# Side-chain requirements of an antibody interface with phage Cro

The site considered here, on the DNA-binding transcriptional regulator Cro from an uncultured Caudovirales phage, poses a mixed chemical problem. Methionine and tyrosine side chains on a helix lie among positive charges, while neighbouring loops expose polar backbone groups. A binder must cover the nonpolar surface without stranding those charges and hydrogen-bonding groups. Structures and the effects of sequence changes are all inferred by computation, not measured.

Target sequence: MQMEKSTAIRLAGSQTKLAAILGISQAAIAQWGEDVPMMRIYQLKSLKPKWFKNQEKKSLPPLTMAQ

Starting antibody Fv: VH: QVQLVQSGAEVKKPGSSVKVSCKASGGTFSRYIIGWVRQAPGQGLEWVGSVIPEYDNANYARKFQGRVTITADKSSNIAYMELTSLRFEDTAVYYCARLMIYYTSSGVLRLANVFDVWGQGTTVTVSS VL: QSALTQPPSASGSPGQSVTISCTGTYNYNANVDRVSWYQQHAGKVPKLMIFEVSKRLSGVPDRFSGSKSGNTASLTVSGLQAEDEADYYCSSEDEVTSAAVFGGGTKLTVL

Predicted structure:
């Protein structure tokens, strides 16, 4: 499973908006290489399933709610 | 109730390889993210890498890049960690652990490296 | 050497409070904004206690509390009990690599 960083930024609308979606710093995204890290792709599939229109629908692992 | 059960202790010679298994029970393994953390004798915890079983896609600590392979077999609910070119300093207890996934109160999905379920550990001893 | 710095030891008497610090950097590699805390008794596996600075996992007593100020996170154990004697690790995430980062650990002794 791969997604280019430039694709994710375009889909989000900006690097800052992508950072907000992922809950990480915009500066950290600036330091990524050409691809979105594996864990962030997994996160994005849950948050933005329509960005992955060619993907089979996948369930996330059981959630532990914050107290 | 999720449990992670690991393979037994290993004694290996320098330059060889070890493959540790981690079998998940009590849930749907394909929904887990499995991390590997090691602890050398008298030392702290050190992350080795993680795998998403659904994609069989792994992320590794830079220190281990090129020597470690982390995989998952969804049909058997087993994750594996293979470490090659073993050195004396690779002597440690190797844990598998499940990454916790949660929503914050503001609705942000978090995939932080936070491990809520741990295997019992596998001792790997590298000795001549 | 870890990017998260903990004191190697801490101690307190039964019934008192002890605070364990975890100091990181002011950037995304090891900041304390999403720190978690693990407890490890001698010979046992680590146990997640607190995540996202201050959120206790279900079943963790409320005498364990987490906080942060600036670039230092703290685990406070109040009402100290003998069974609290253990090693405590802070952990955070490198937001660039998605790697887990662990502090060096603090051995808590109950006097």
């Amino acid at each position: 499973m791969q997604m280019e960083k430039s694709t994710a930024i375009r889909l989000a609308g900006s690097q800052t908006k992508l950072a907000a979606i992922l809950g990480i710093s915009q500066a950290a995204i600036a330091q990524w290489g050409e691809d979105v890290p594996m864990m962030r792709i997994y996160q994005l599939k849950s948050l933005k399933p329509k960005w992955f229109k060619n993907q089979e629908k996948k369930s996330l692992p059981p959630l532990t709610m914050a107290q | 109730q999720v449990q992670l059960v690991q393979s037994g202790a290993e004694v290996k010679k320098p330059g060889s390889s070890v493959k540790v298994s981690c079998k998940a029970s009590g849930g749907t393994f394909s929904r887990y993210i499995i991390g590997w953390v090691r602890q050398a004798p008298g030392q702290g915890l050190e992350w080795v890498g993680s795998v998403i079983p659904e994609y069989d896609n792994a992320n590794y600590a830079r220190k281990f890049q090129g020597r470690v392979t982390i995989t998952a077999d969804k049909s058997s609910n087993i994750a594996y960690m293979e470490l090659t070119s073993l050195r004396f300093e690779d002597t440690a207890v190797y844990y598998c652990a499940r990454l916790m996934i949660y929503y914050t109160s503001s609705g942000v999905l978090r995939l932080a490296n936070v491990f809520d379920v741990w295997g019992q550990g596998t001792t790997v001893t590298v000795s001549s | 050497q870890s990017a998260l710095t903990q004191p190697p030891s801490a101690s307190g008497s039964p019934g008192q409070s002890v605070t364990i610090s975890c100091t990181g950097t002011y950037n995304y590699n090891a900041n304390v904004d999403r720190v978690s805390w693990y407890q490890q008794h001698a010979g046992k596996v680590p146990k997640l206690m607190i995540f996202e600075v201050s959120k206790r996992l279900s079943g963790v007593p409320d005498r364990f509390s987490g906080s942060k100020s600036g670039n230092t996170a703290s685990l406070t154990v109040s009402g100290l009990q003998a069974e609290d004697e253990a090693d405590y690790y802070c952990s955070s995430e490198d937001e660039v690599t998605s790697a887990a980062v662990f502090g060096g650990g603090t051995k808590l002794t109950v006097l």

Numbering is sequential along each chain. Antibody residues carry the prefix VH or VL, and unprefixed residues belong to the target. Each step modifies the parent sequence, meaning the best design so far.

## Step 1: VH Y55R and VL E93Y

VH Y55R with VL E93Y is predicted to be strongly affinity-reducing. In the parent, VH Y55 in CDR-H2 lies against M1, Y42 and K45 and hydrogen-bonds to K45, while VL E93 in CDR-L3 forms a salt bridge with R40. The variant cannot be placed reliably. Adding a positive charge near K45 and removing the partner of R40 could both contribute.

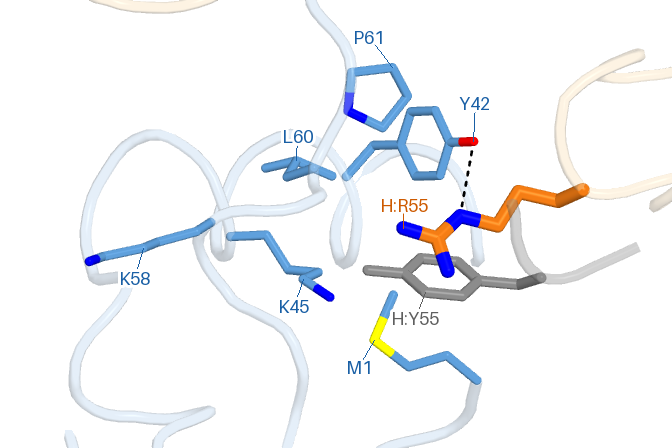
Close-up of VH Y55R with target M1, Y42 and K45, showing the old side chain in gray, the new one in orange and target residues in blue. Throughout, dashed lines are the polar contacts of just the one model drawn; the text follows the consensus of the predictions, so the two can differ.

## Step 2: VH S50K and N57S

With VH S50K and N57S, the modelled interaction loses strength against the parent. Within CDR-H2, VH S50 has no persistent contact and VH N57 rests on M38. No dependable pose emerges, but a long, charged lysine may suit this methionine-rich patch poorly.

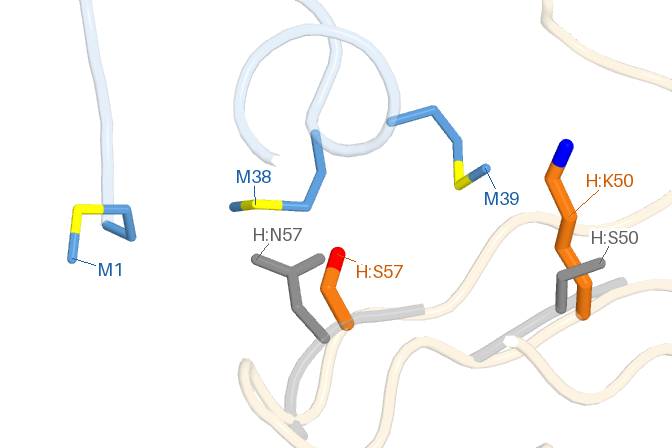
Close-up of VH N57S and S50K with target M1, M38 and M39.

## Step 3: VH N57L, VL E95L and VL S98V

Together, VH N57L, VL E95L and VL S98V are predicted to make a poorer binder. The parent's VH N57 touches M38 and its VL S98 touches M39, while VL E95 in CDR-L3 packs against I24 and hydrogen-bonds to S25 and W32. The new pose is uncertain, although leucine cannot reproduce the side-chain hydrogen bonds of glutamate.

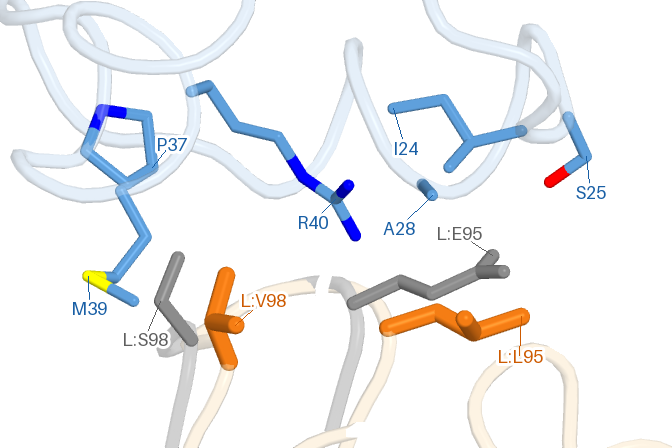
Close-up of VL E95L and S98V with target I24, S25, M39 and R40.

## Step 4: VH I33L and M100Q

VH I33L and M100Q leave a weaker predicted binder. VH I33 in CDR-H1 originally covers M39 and Y42, and VH M100 in CDR-H3 meets T64. Altered branching or added polarity might disturb this packing, but the variant has no trustworthy pose to show which.

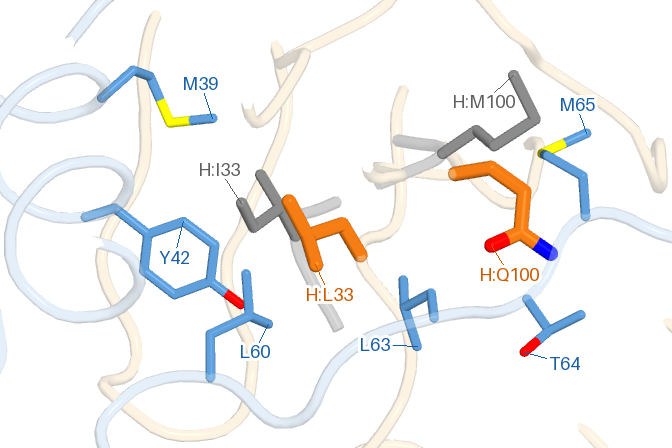
Close-up of VH I33L and M100Q with target M39, Y42 and T64.

## Step 5: VH E54D, VH Y102M and VL S98F

The combination of VH E54D, VH Y102M and VL S98F is computed to be affinity-reducing. In the parent, VH E54 forms a salt bridge with K58, VH Y102 grazes L63 and T64, and VL S98 contacts M39. The variant's placement is unresolved. Aspartate may fall short of K58, or phenylalanine may crowd M39.

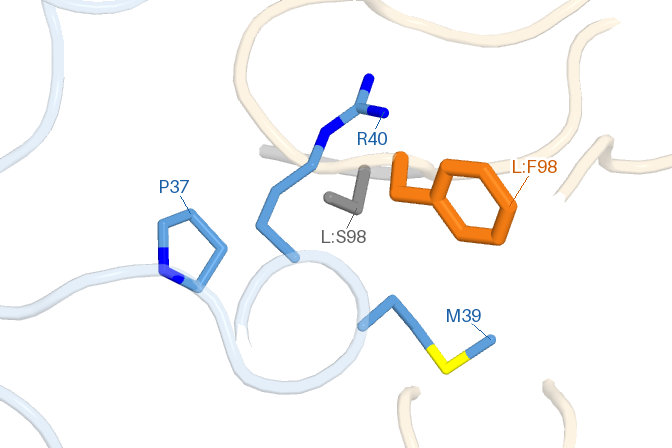
Close-up of VL S98F with target P37, M39 and R40.

## Step 6: VH L111V and VL S98T

With VH L111V and VL S98T, the predicted interaction gains strength. Valine in CDR-H3 retains the leucine's contacts with M39, Y42 and Q43 and adds a backbone hydrogen bond to R40. Threonine extends the serine's M39 contact to P37, although VH L109 stops packing against Q43. Compact, branched side chains plausibly fit well around M39, and both are carried forward.

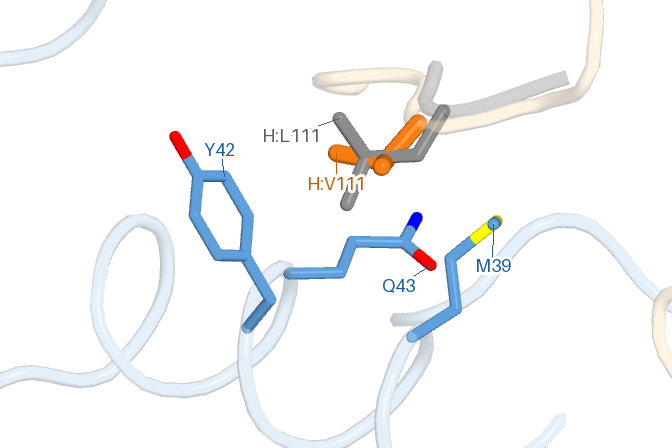
Close-up of VH L111V with target M39, Y42 and Q43.

## Step 7: VH N57T, I101L and V108T

VH N57T, I101L and V108T are predicted to yield a better binder. VH 57 loosens its hold on M38, which VH N59 now contacts. In CDR-H3, VH 101 keeps Y42 but gives up P61 and L63, and VH 108, already grazing I21, also brushes L47. VH Y55 loses M38, and VH R110 its hydrogen bond to G23. These changes do not readily explain the gain. All three substitutions enter the parent sequence.

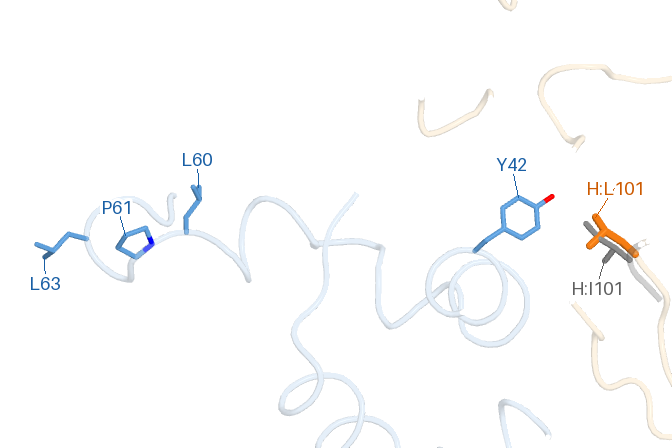
Close-up of VH I101L with target Y42, L60, P61 and L63.

## Step 8: VH S50D and N113Y

VH S50D and N113Y leave a much weaker binder in the prediction. The original residues only skim M38 and M39, respectively, and the variant has no reliable pose. These positions may have little tolerance for a buried charge or a large ring.

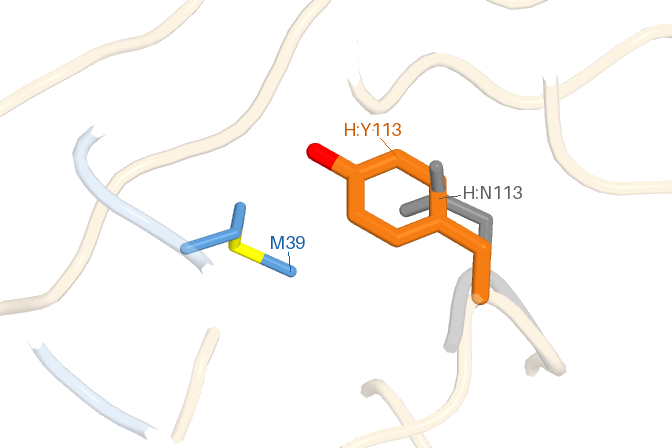
Close-up of VH N113Y with target M39, the variant laid onto the earlier design's pose.

## Step 9: VH P53A and VL N29V

VH P53A with VL N29V is predicted to be affinity-enhancing. Neither position, in CDR-H2 and CDR-L1 respectively, steadily contacts the target before or after. Elsewhere, VL V96 gains a backbone hydrogen bond to W32 and VL T98 reaches R40, while VH R31, L99 and V111 lose interactions with Y42, M39 and R40, respectively. An indirect effect on loop shape is plausible, and both substitutions are retained.

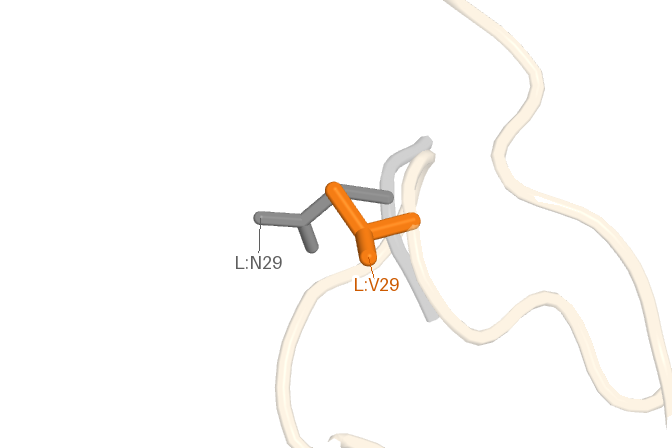
Close-up of VL N29V, with no target residue near enough to be drawn.

## Step 10: VH R110N, N113T and V117Q

With VH R110N, N113T and V117Q, the modelled interaction keeps roughly the parent's strength. None of these CDR-H3 positions makes a lasting contact in either design. VH T108 gains hydrogen bonds to the backbone of I21 and L22 without evident benefit, and the parent is unchanged.

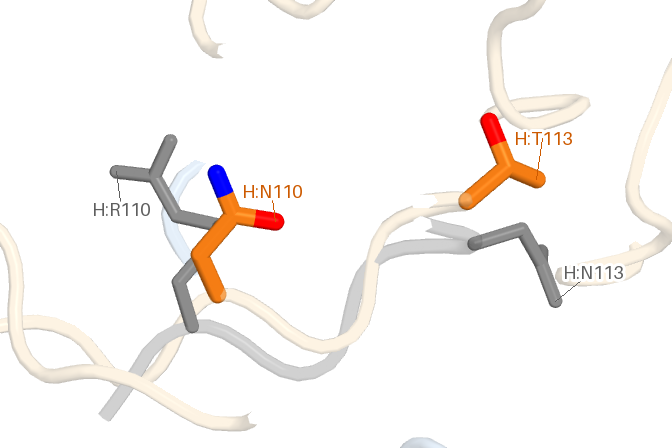
Close-up of VH R110N and N113T, the old binder laid onto the new pose, with no target residue in range.

## Step 11: VH L101Q and VL E95H

VH L101Q and VL E95H are predicted to make a far poorer binder. Glutamine replaces packing against Y42 with a hydrogen bond. Histidine abandons I24 and S25 for contact with A28 and a backbone hydrogen bond to R40, and VH L109 loses its interactions with Q43 and L47. The new polar contacts apparently fail to compensate.

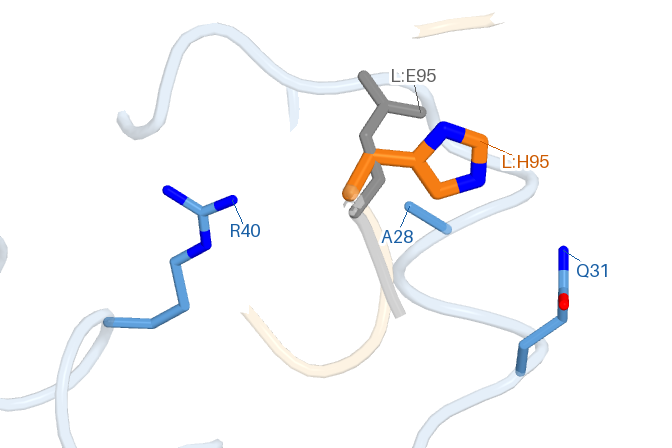
Close-up of VL E95H with target A28, Q31 and R40, the old binder laid onto the new pose.

## Step 12: VH A58Q, VH N59S and VL V96M

VH A58Q, VH N59S and VL V96M leave a much weaker predicted binder. VH 58 still only grazes M38, and the shorter VH S59 loses that residue. Methionine at VL 96 keeps Q31 and the W32 hydrogen bond but loses A28. Thinner packing on two patches may outweigh a regained hydrogen bond from VH Y55 to K45.

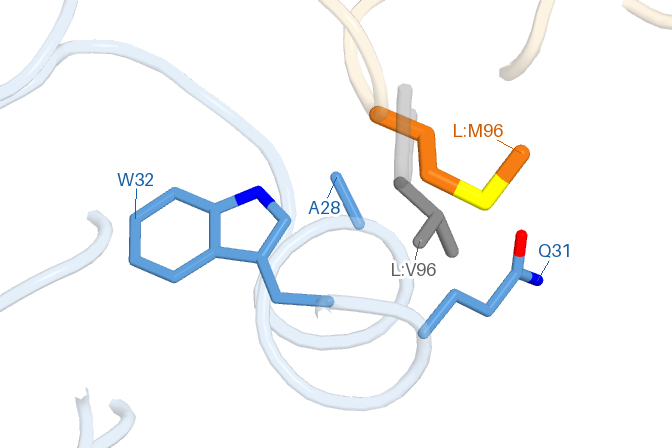
Close-up of VL V96M with target A28, Q31 and W32.

## Step 13: VH I52Y, VH T57V and VL T98S

The set of VH I52Y, VH T57V and VL T98S is computed to be strongly affinity-reducing. In the parent, VH I52 nestles among M38, M39 and Y42, VH T57 touches M38, and VL T98 contacts M39 and R40. The variant's pose is undetermined. Tyrosine may be too large for the isoleucine's niche, though its effect is not isolated.

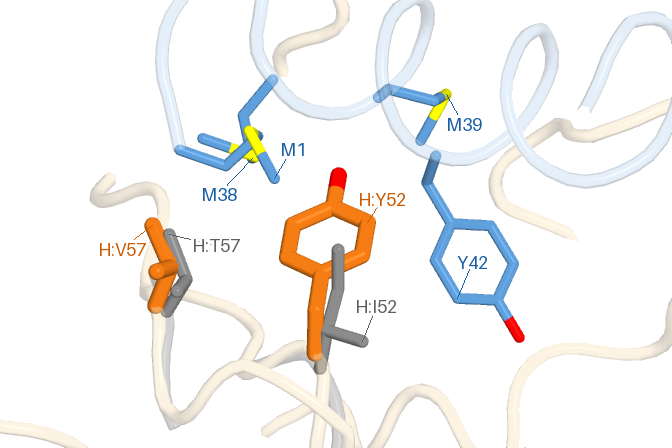
Close-up of VH I52Y and T57V with target M1, M38, M39 and Y42.

## Step 14: VH L101I and VL T98G

With VH L101I and VL T98G, the predicted interaction loses strength. The restored isoleucine exchanges Y42 for P61 and a backbone hydrogen bond with T64. Glycine, lacking a side chain, releases M39 and only brushes R40. Reduced coverage of the helix bearing M39 and Y42 is a plausible cause.

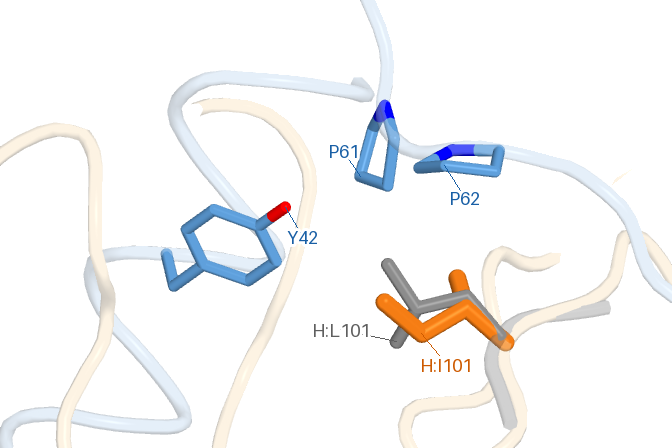
Close-up of VH L101I with target Y42, P61 and P62, the old binder laid onto the new pose.

## Step 15: VH S50T and VL R34N

VH S50T and VL R34N are predicted to leave binding essentially unchanged. Threonine packs against M39, which serine only skims, while asparagine in CDR-L1 forfeits the arginine's hydrogen bond to the G23 backbone. The pose shifts, breaking the salt bridge between VL E93 and R40 but adding hydrogen bonds from VH Y55 to K45 and VH T108 to I21. Gains and losses may cancel, and the parent stays.

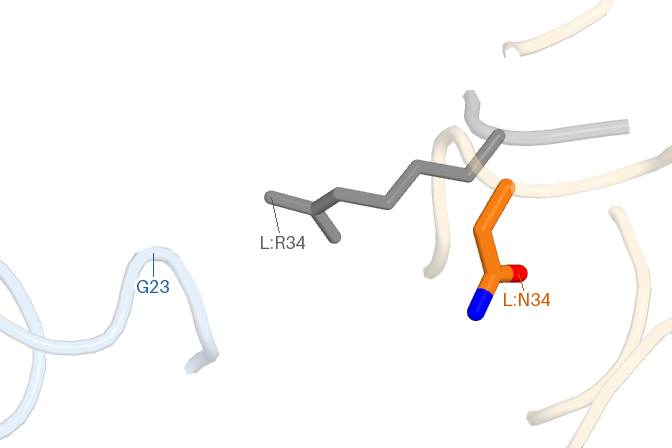
Close-up of VL R34N with target G23.

## Step 16: VH R110N and VL Y28D

VH R110N and VL Y28D leave a stronger predicted binder and are carried forward. VH 110 remains out of contact, and VL 28 in CDR-L1 gives up Q31. VH Y103 now packs against L47, and VH T108 hydrogen-bonds to the backbone of I21 and L22. Those hydrogen bonds also accompany VH R110N in the neutral step 10, so they seem insufficient alone. The lower positive charge may help against this basic target.

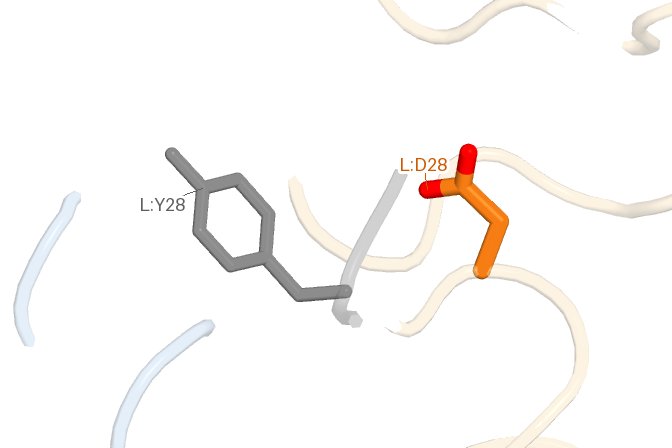
Close-up of VL Y28D, the old binder laid onto the new pose, with no target residue in range.

## Step 17: VH R98T, VL S58G and VL E95D

VH R98T, VL S58G and VL E95D are together predicted to be strongly affinity-reducing. The first two remove marginal contacts with T64 and Q67. Aspartate keeps I24 and the backbone hydrogen bond to R40 but loses both hydrogen bonds to S25, suggesting that length matters as well as charge. New contacts from VH R31, Y32 and E54 to S59, P61 and K58 do not offset the loss.

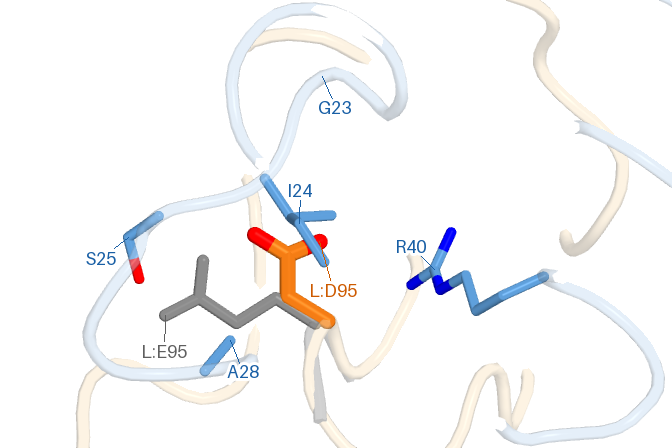
Close-up of VL E95D with target I24, S25 and R40.

## Step 18: VL E93Y and E95T

With VL E93Y and E95T, the modelled interaction loses much of its strength, and no credible pose remains. Both CDR-L3 carboxylates are removed, one paired with R40 and the other hydrogen-bonded to S25. Neither replacement offers the same charge, which probably matters beside an arginine.

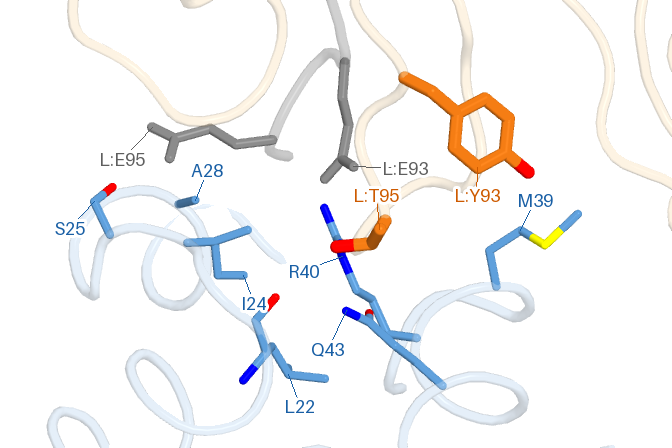
Close-up of VL E95T and E93Y with target I24, S25 and R40, the variant laid onto the earlier design's pose.

## The resulting design

The best design comes from step 16 and carries VH P53A, N57T, I101L, V108T, R110N and L111V with VL Y28D, N29V and S98T. Its predicted binding is far better than that of the starting design, and its interface is modelled with confidence.

Final sequence: VH: QVQLVQSGAEVKKPGSSVKVSCKASGGTFSRYIIGWVRQAPGQGLEWVGSVIAEYDTANYARKFQGRVTITADKSSNIAYMELTSLRFEDTAVYYCARLMLYYTSSGTLNVANVFDVWGQGTTVTVSS VL: QSALTQPPSASGSPGQSVTISCTGTYNDVANVDRVSWYQQHAGKVPKLMIFEVSKRLSGVPDRFSGSKSGNTASLTVSGLQAEDEADYYCSSEDEVTTAAVFGGGTKLTVL

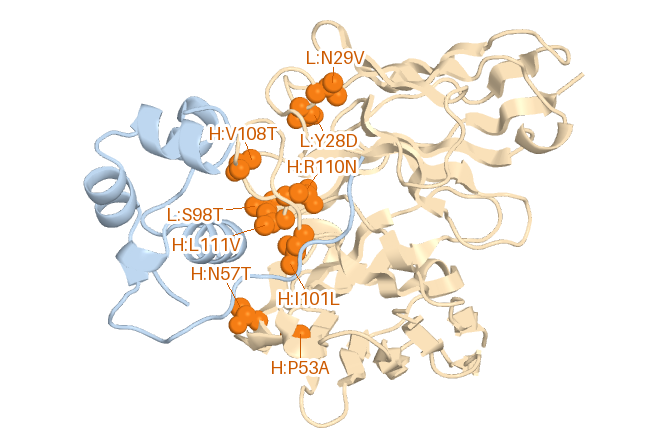
The whole final complex, with the target pale blue, the binder pale orange and side chains that differ from the start as orange spheres.

## What the target asks of a binder

The predictions favor moderately sized aliphatic side chains over M38, M39 and Y42, supplied by VH I33, I52, L101 and V111. VH Y55, T57 and N59 and VL T98 border this patch, and VL V96 covers A28 and Q31. The favored polar partners are a full-length glutamate at VL 95 for S25 and another at VL 93 for R40, although step 15 suggests that the salt bridge can be traded for other contacts. In CDR-H3, VH T108 and L109 hydrogen-bond to Q43, with the threonine also engaging the backbone of I21 and L22.

The predictions disfavor charge at VH 50, large rings at VH 52, VH 113 or VL 98, a positive charge facing K45, and every replacement tried at VL 95. Because substitutions always come in groups, each of these preferences remains an inference.